An antibody Fv against a helix-turn-helix regulator

The surface we are looking at belongs to a helix-turn-helix transcriptional regulator from a Saprospiraceae bacterium. Our antibody covers a short loop of glutamine, threonine and glutamate, parts of the helices on either side, and a nearby row of lysines. Nothing here is measured: the structures are predicted, and each effect comes from comparing computed interfaces.

The target: MQDYNNLINQLKARKEELSLTQEQIADRMQTERVRVNELFSPKKTNMTVKTLLKLCKALNVTIQINPNSTKSSLT

The starting antibody: VH: QVQLVQSGAEVKKPGSSVKVSCKASGGTFSNYTISWVRQAPGQGLEWMGGIFPGDGSTNYAQKFQGRVTITADESTSTAYMELSSLRSEDTAVYYCARPHEEYSVNQYDVWGKGTTVTVSS VL: QSVLTQPPSVSAAPGQKVTISCSGSSSNIGFYYVSWYQQLPGTAPKLLIYDDDDRPSGIPDRFSGSKSGTSATLGITGLQTGDEADYYCGTPQEGQRGAVVFGGGTKLTVL

Numbering runs sequentially along each chain. Antibody residues are marked heavy or light, and each candidate is built on and compared with the parent sequence, our best design so far.

Candidate 1. We begin with heavy V105P + heavy D109G, both in CDR-H3. Heavy Val105 lies along target Gln30, Thr31 and Glu32, sharing a backbone hydrogen bond with Gln30, while heavy Asp109 has no consistent partner on the target. The prediction: a worse binder. The complex cannot be placed reliably, so we have no new contacts to inspect. Proline lacks an amide hydrogen and may disrupt the backbone pairing, but either substitution could be responsible.

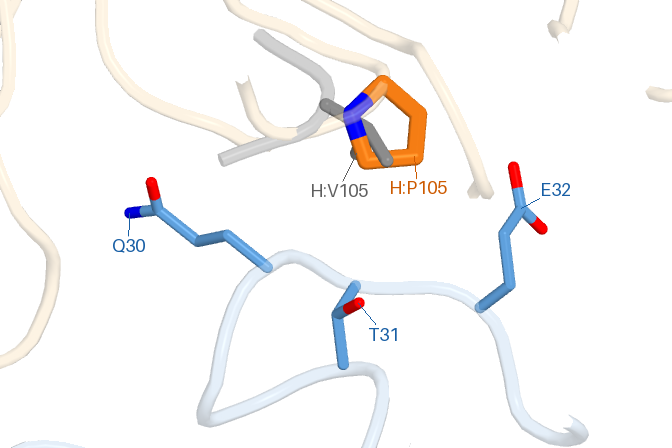
Heavy V105P beside target Gln30, Thr31 and Glu32, with the old side chain gray, the new one orange and target residues blue. These views use one predicted model apiece and draw its polar contacts as dashes; the text counts only contacts that most of the models share.

Candidate 2. Light Y32L changes a CDR-L1 tyrosine that rests against target Gln30. In this variant, the predicted hold on the target is much weaker. Again, no trustworthy arrangement emerges. Leucine has neither the flat ring nor the hydroxyl, and either might matter against this polar surface.

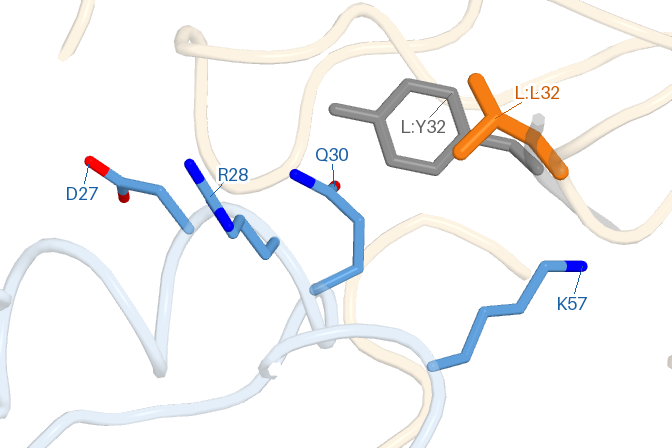
Light Y32L with target Asp27, Arg28, Gln30 and Lys57.

Candidate 3. In CDR-L2, light D51Y replaces an aspartate that forms salt bridges with target Lys50 and Lys54. Binding is expected to persist about unchanged, and we keep the parent sequence. Tyrosine lies against Lys50 without either bridge, and light Arg97 loses a hydrogen bond. New links from heavy Glu102 to target Arg35 and heavy Tyr103 to target Glu38 may compensate.

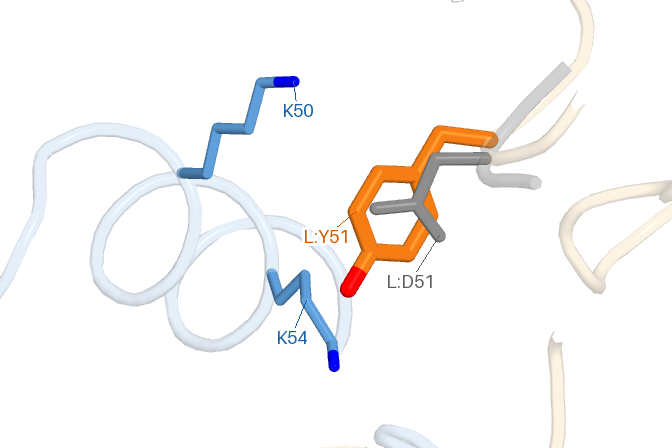
Light D51Y with target Lys50 and Lys54.

Candidate 4. Heavy F52R takes us to CDR-H2, where phenylalanine sits against target Glu32 and Val34. The variant is predicted to bind worse. You might expect arginine to pair with the glutamate, but its modelled placement is too uncertain to tell. A flexible, charged chain is probably a poor replacement for a ring beside valine.

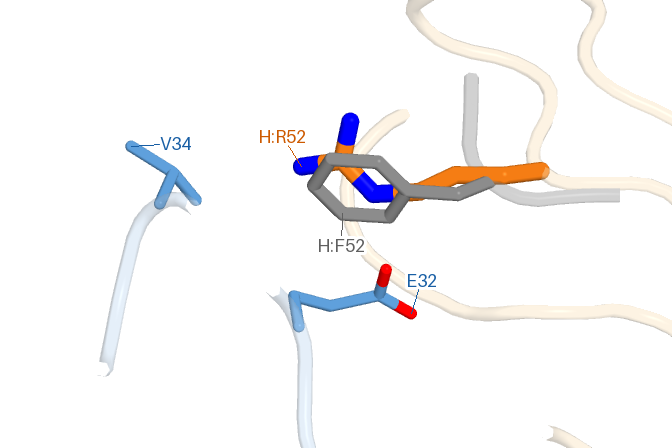
Heavy F52R with target Glu32 and Val34.

Candidate 5. Light P92G removes a CDR-L3 proline that presses on target Gln30. This leaves the antibody a stronger predicted binder, and it becomes the parent sequence. Glycine only grazes Gln30, light Gly98 loses its hydrogen bond there, and heavy Glu102 gains a backbone hydrogen bond to target Arg35. That exchange does not clearly explain the gain; perhaps a more flexible loop lets the antibody settle differently.

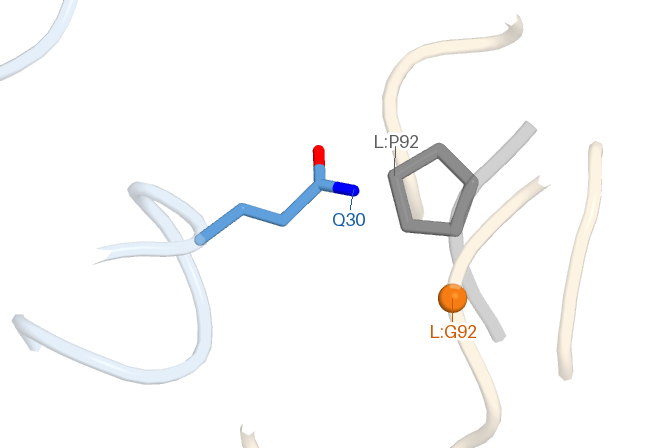
Light P92G beside target Gln30.

Candidate 6. Back in CDR-H3, we have heavy S104Y + heavy V105T. The serine now just brushes target Gln30 and Thr31, while the valine still follows the target loop. The computed result: a better binder, so both substitutions carry forward. Heavy Tyr104 hydrogen-bonds to target Lys50. Heavy Thr105 keeps valine's contacts and adds a hydrogen bond to the backbone of target Gln30, as its similar shape and extra hydroxyl allow. Together these seem to outweigh losses that include a salt bridge from heavy Glu101 to target Lys54, though we cannot divide the credit.

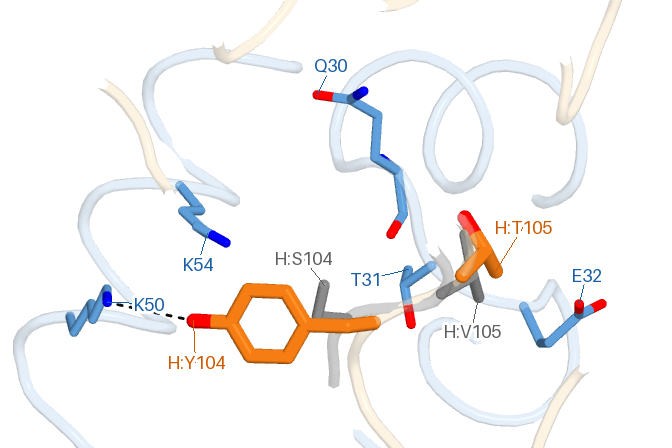
Heavy S104Y + heavy V105T with target Gln30, Thr31, Glu32, Lys50 and Lys54.

Candidate 7. Next door, heavy Y103Q replaces a tyrosine that touches target Arg35, Leu39 and Thr51 and makes a backbone hydrogen bond to Thr31. The modelled hold is essentially unchanged, and the parent sequence stays. Glutamine retains only the backbone bond, which suggests that the ring's packing contributes little here.

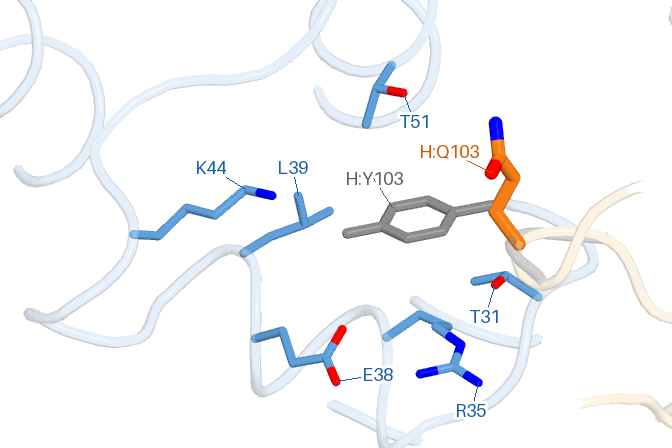
Heavy Y103Q with target Thr31, Arg35, Leu39 and Thr51.

Candidate 8. Heavy F52G removes the side chain covering target Glu32 and Val34. For this variant, predicted binding deteriorates. Glycine scarcely reaches Glu32, and although heavy Pro53 now leans on that residue, it apparently cannot replace the missing ring.

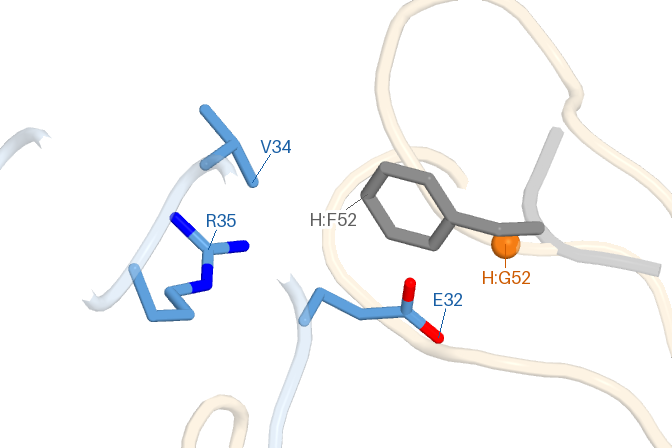
Heavy F52G with target Glu32, Val34 and Arg35.

Candidate 9. Now consider heavy Q107I + light Y33F. The CDR-H3 glutamine only skims target Gln30; the CDR-L1 tyrosine lies against target Gln30 and Lys54, with a backbone hydrogen bond to the former. The variant is computed to bind worse. Isoleucine finds no lasting contact, and phenylalanine keeps the backbone bond and the lysine but stops packing against Gln30. Heavy Thr105 also trades some packing and a hydrogen bond for a bond to target Glu32. A looser fit around Gln30 is plausible, but this pair alone cannot tell us which substitution matters.

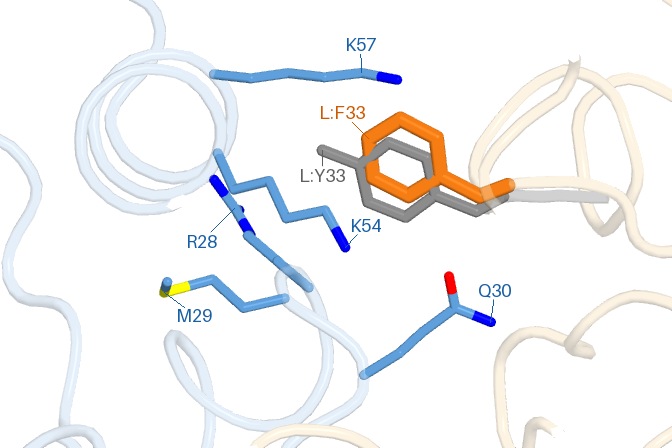
Light Y33F with target Arg28, Met29, Gln30, Lys54 and Lys57.

Candidate 10. Heavy Y104P replaces the CDR-H3 tyrosine that hydrogen-bonds to target Lys50. It leaves the antibody a far weaker binder in the prediction. That bond gives way to a backbone bond with target Thr31, while heavy Glu102 loses its bond to target Arg35 and heavy Tyr103 leaves target Leu39. Since the neighbours shift too, proline's rigid backbone may be distorting the loop.

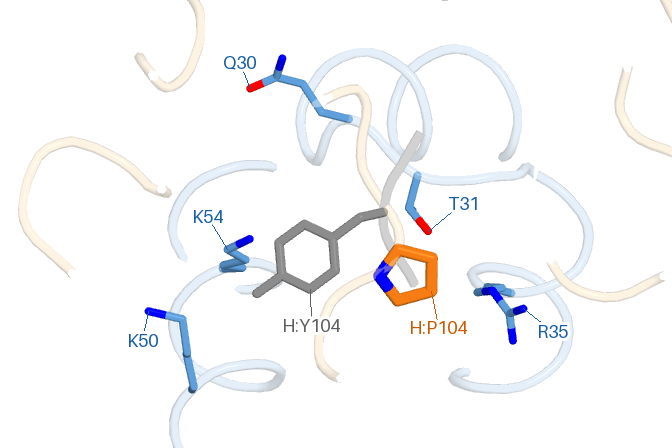
Heavy Y104P with target Thr31, Arg35 and Lys50.

Candidate 11. Here is light Y33F alone, removing just the hydroxyl from the ring against target Gln30 and Lys54. The prediction: a worse binder. Phenylalanine preserves both the packing and the backbone hydrogen bond. The hydroxyl therefore seems to matter, although the contacts do not show why.

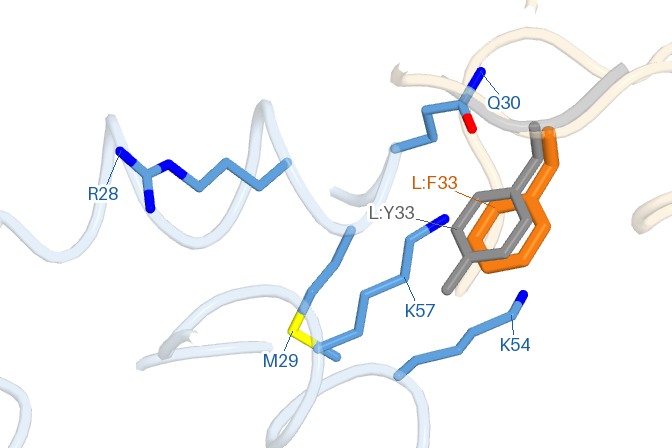
Light Y33F beside target Gln30, Lys54 and Lys57.

Candidate 12. Heavy F52T puts a small, branched residue in place of the ring on target Glu32 and Val34. The antibody's expected hold is weaker. Threonine hardly meets Glu32, and heavy Asn31, Glu102 and Tyr103 all lose contacts with target Arg35. Like glycine, it is probably too small to fill this space.

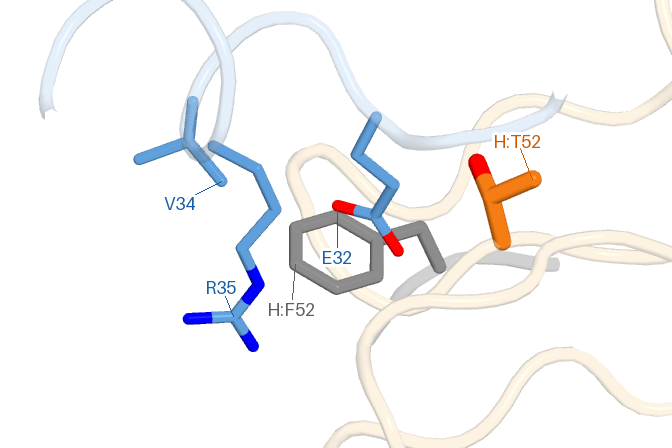
Heavy F52T with target Glu32, Val34 and Arg35.

Candidate 13. Light Y33R exchanges the tyrosine on target Gln30 and Lys54 for arginine. Binding is predicted to deteriorate. The backbone bond and the packing against Lys54 survive, but the packing against Gln30 goes, and a positive charge now sits near target Lys54 and Lys57. Repulsion likely adds to the cost of losing tyrosine.

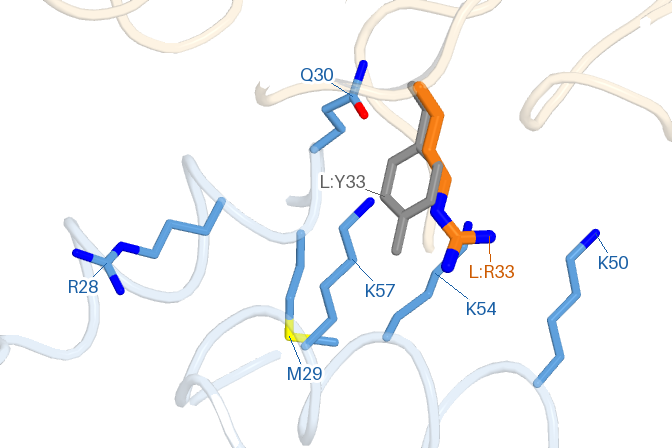
Light Y33R with target Gln30, Lys50, Lys54 and Lys57.

Candidate 14. Light Y32F alters a tyrosine that, in the current parent sequence, touches target Asp27 and Gln30 and hydrogen-bonds to the aspartate. This variant binds worse, according to the prediction. Phenylalanine still touches both and reaches target Arg28, but the hydrogen bond is gone, and heavy Tyr103 shifts toward target Met29 and Thr31. Taken with the leucine result, this suggests that ring and hydroxyl are both useful.

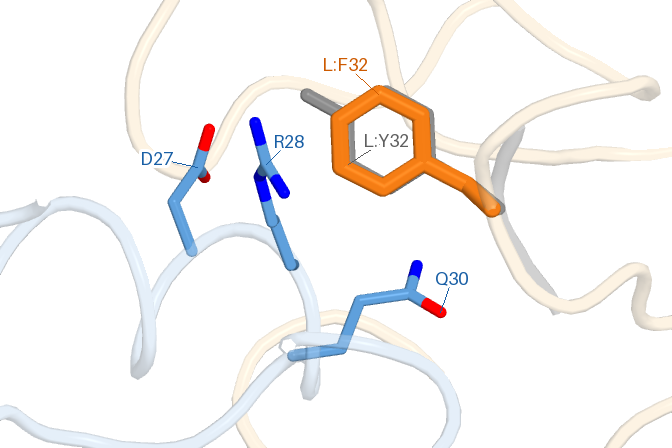
Light Y32F with target Asp27, Arg28 and Gln30.

Candidate 15. Light D54W replaces a CDR-L2 aspartate that forms a salt bridge with target Lys50. It leaves the antibody about as good a predicted binder, so we retain the aspartate. Tryptophan rests against the lysine, and heavy Tyr103 gains a hydrogen bond to target Glu38. As at light position 51, new contacts may offset the lost charge pairing.

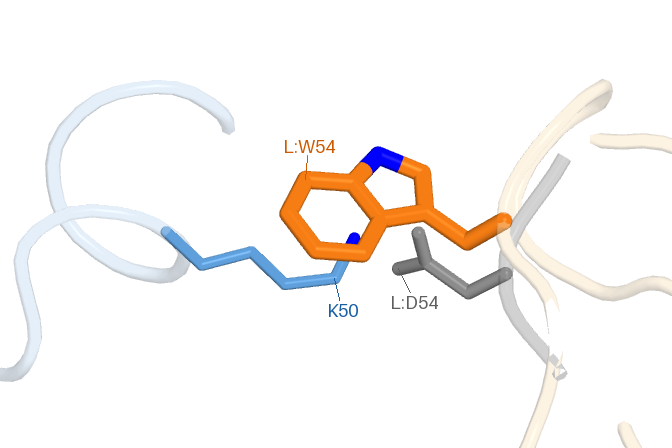
Light D54W beside target Lys50.

Candidate 16. In heavy T105A + light D54E, we change both the threonine lying along target Gln30 to Glu32 and the aspartate paired with target Lys50. The modelled outcome: a worse binder. Glutamate preserves the salt bridge, whereas alanine keeps only the backbone pairing with Gln30 and the packing against Thr31. Heavy Tyr103 gains hydrogen bonds to target Glu38 and Lys44. The lost threonine contacts offer an explanation, but neither substitution is tested alone.

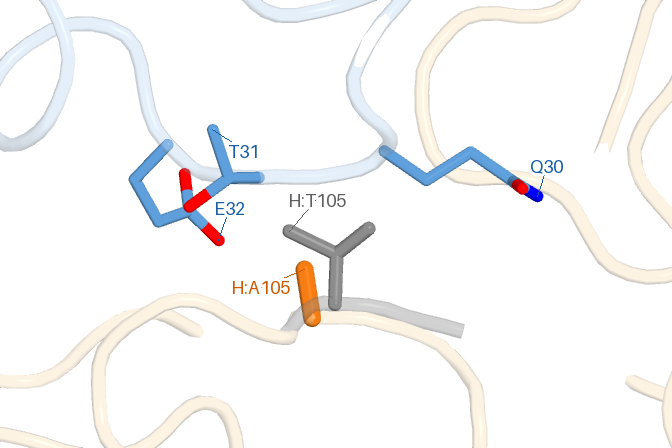
Heavy T105A with target Gln30, Thr31 and Glu32.

Candidate 17. Light G98R adds a long side chain to CDR-L3, where glycine makes only glancing contact with target Asp27. The predicted hold is stronger, and this becomes the parent sequence. Arginine forms a salt bridge with target Glu32. Heavy Tyr103 pairs backbones with that glutamate and settles against it and Val34, leaving Leu39, while heavy Asn31 and Glu102 lose their bonds to target Arg35. The closer engagement of Glu32 probably accounts for the gain.

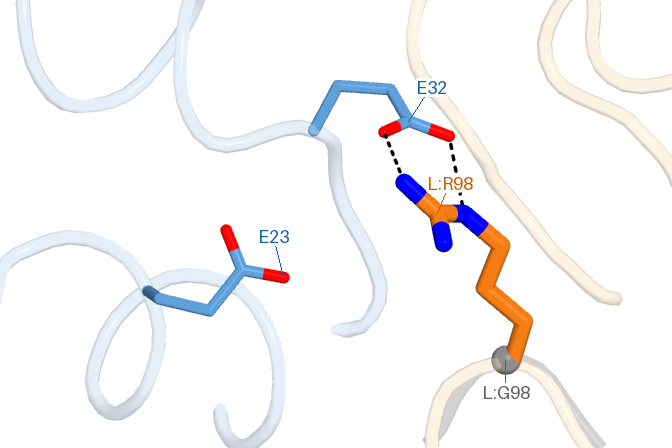
Light G98R with target Glu23 and Glu32.

Candidate 18. Heavy F52H swaps the phenylalanine on target Glu32 and Val34 for a smaller, more polar ring. Computed binding remains about the same, and phenylalanine stays. Histidine lies against Glu32 but loses Val34. Set beside arginine, glycine and threonine, this suggests that a flat ring against the glutamate is the useful feature.

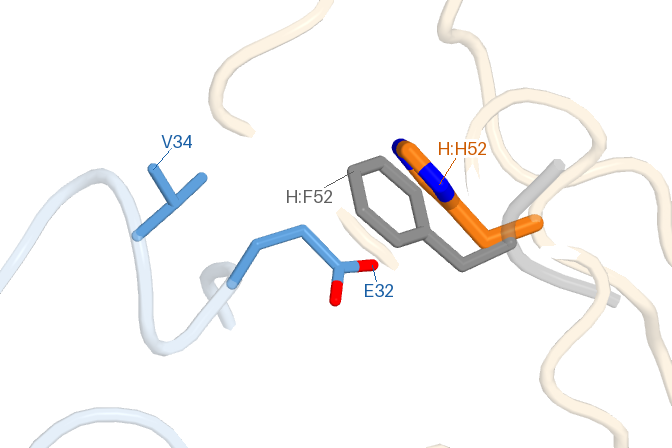
Heavy F52H with target Glu32 and Val34.

Our best design, then, is candidate 17, carrying heavy S104Y + heavy V105T + light P92G + light G98R. It is predicted to bind far better than the starting antibody, and its interface is modelled with confidence.

The final sequence: VH: QVQLVQSGAEVKKPGSSVKVSCKASGGTFSNYTISWVRQAPGQGLEWMGGIFPGDGSTNYAQKFQGRVTITADESTSTAYMELSSLRSEDTAVYYCARPHEEYYTNQYDVWGKGTTVTVSS VL: QSVLTQPPSVSAAPGQKVTISCSGSSSNIGFYYVSWYQQLPGTAPKLLIYDDDDRPSGIPDRFSGSKSGTSATLGITGLQTGDEADYYCGTGQEGQRRAVVFGGGTKLTVL

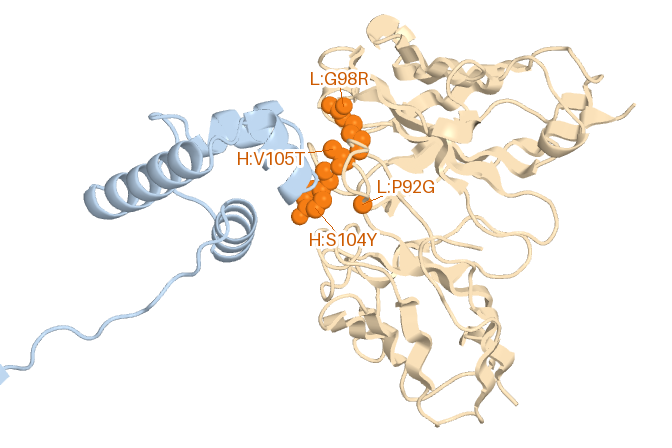
The whole final complex, with the target pale blue, the antibody pale orange and side chains that differ from the start as orange spheres.

So what does this target want? The predictions favor a binder that surrounds its Gln30 to Glu32 loop. Heavy positions 103 and 105 pair with that loop's backbone, and the favored CDR-H3 combines tyrosine at 104 with threonine at 105, although the tyrosine's bond to target Lys50 is not evident in the final complex. Target Glu32 is best served by a ring at heavy 52 and arginine at light 98, alongside a hydrogen bond from heavy Thr33. Around target Asp27 and Gln30, the predictions favor tyrosines at light 32 and 33, hydroxyls included, and glycine at light 92. The target lysines allow more freedom: aspartates at light 51 and 54 pair with them, but an aromatic replacement at either position fares about as well.

The same predictions argue against small residues or arginine at heavy 52, positive charge at light 33, and proline at heavy 104 and possibly 105, where the antibody's backbone runs beside the target's.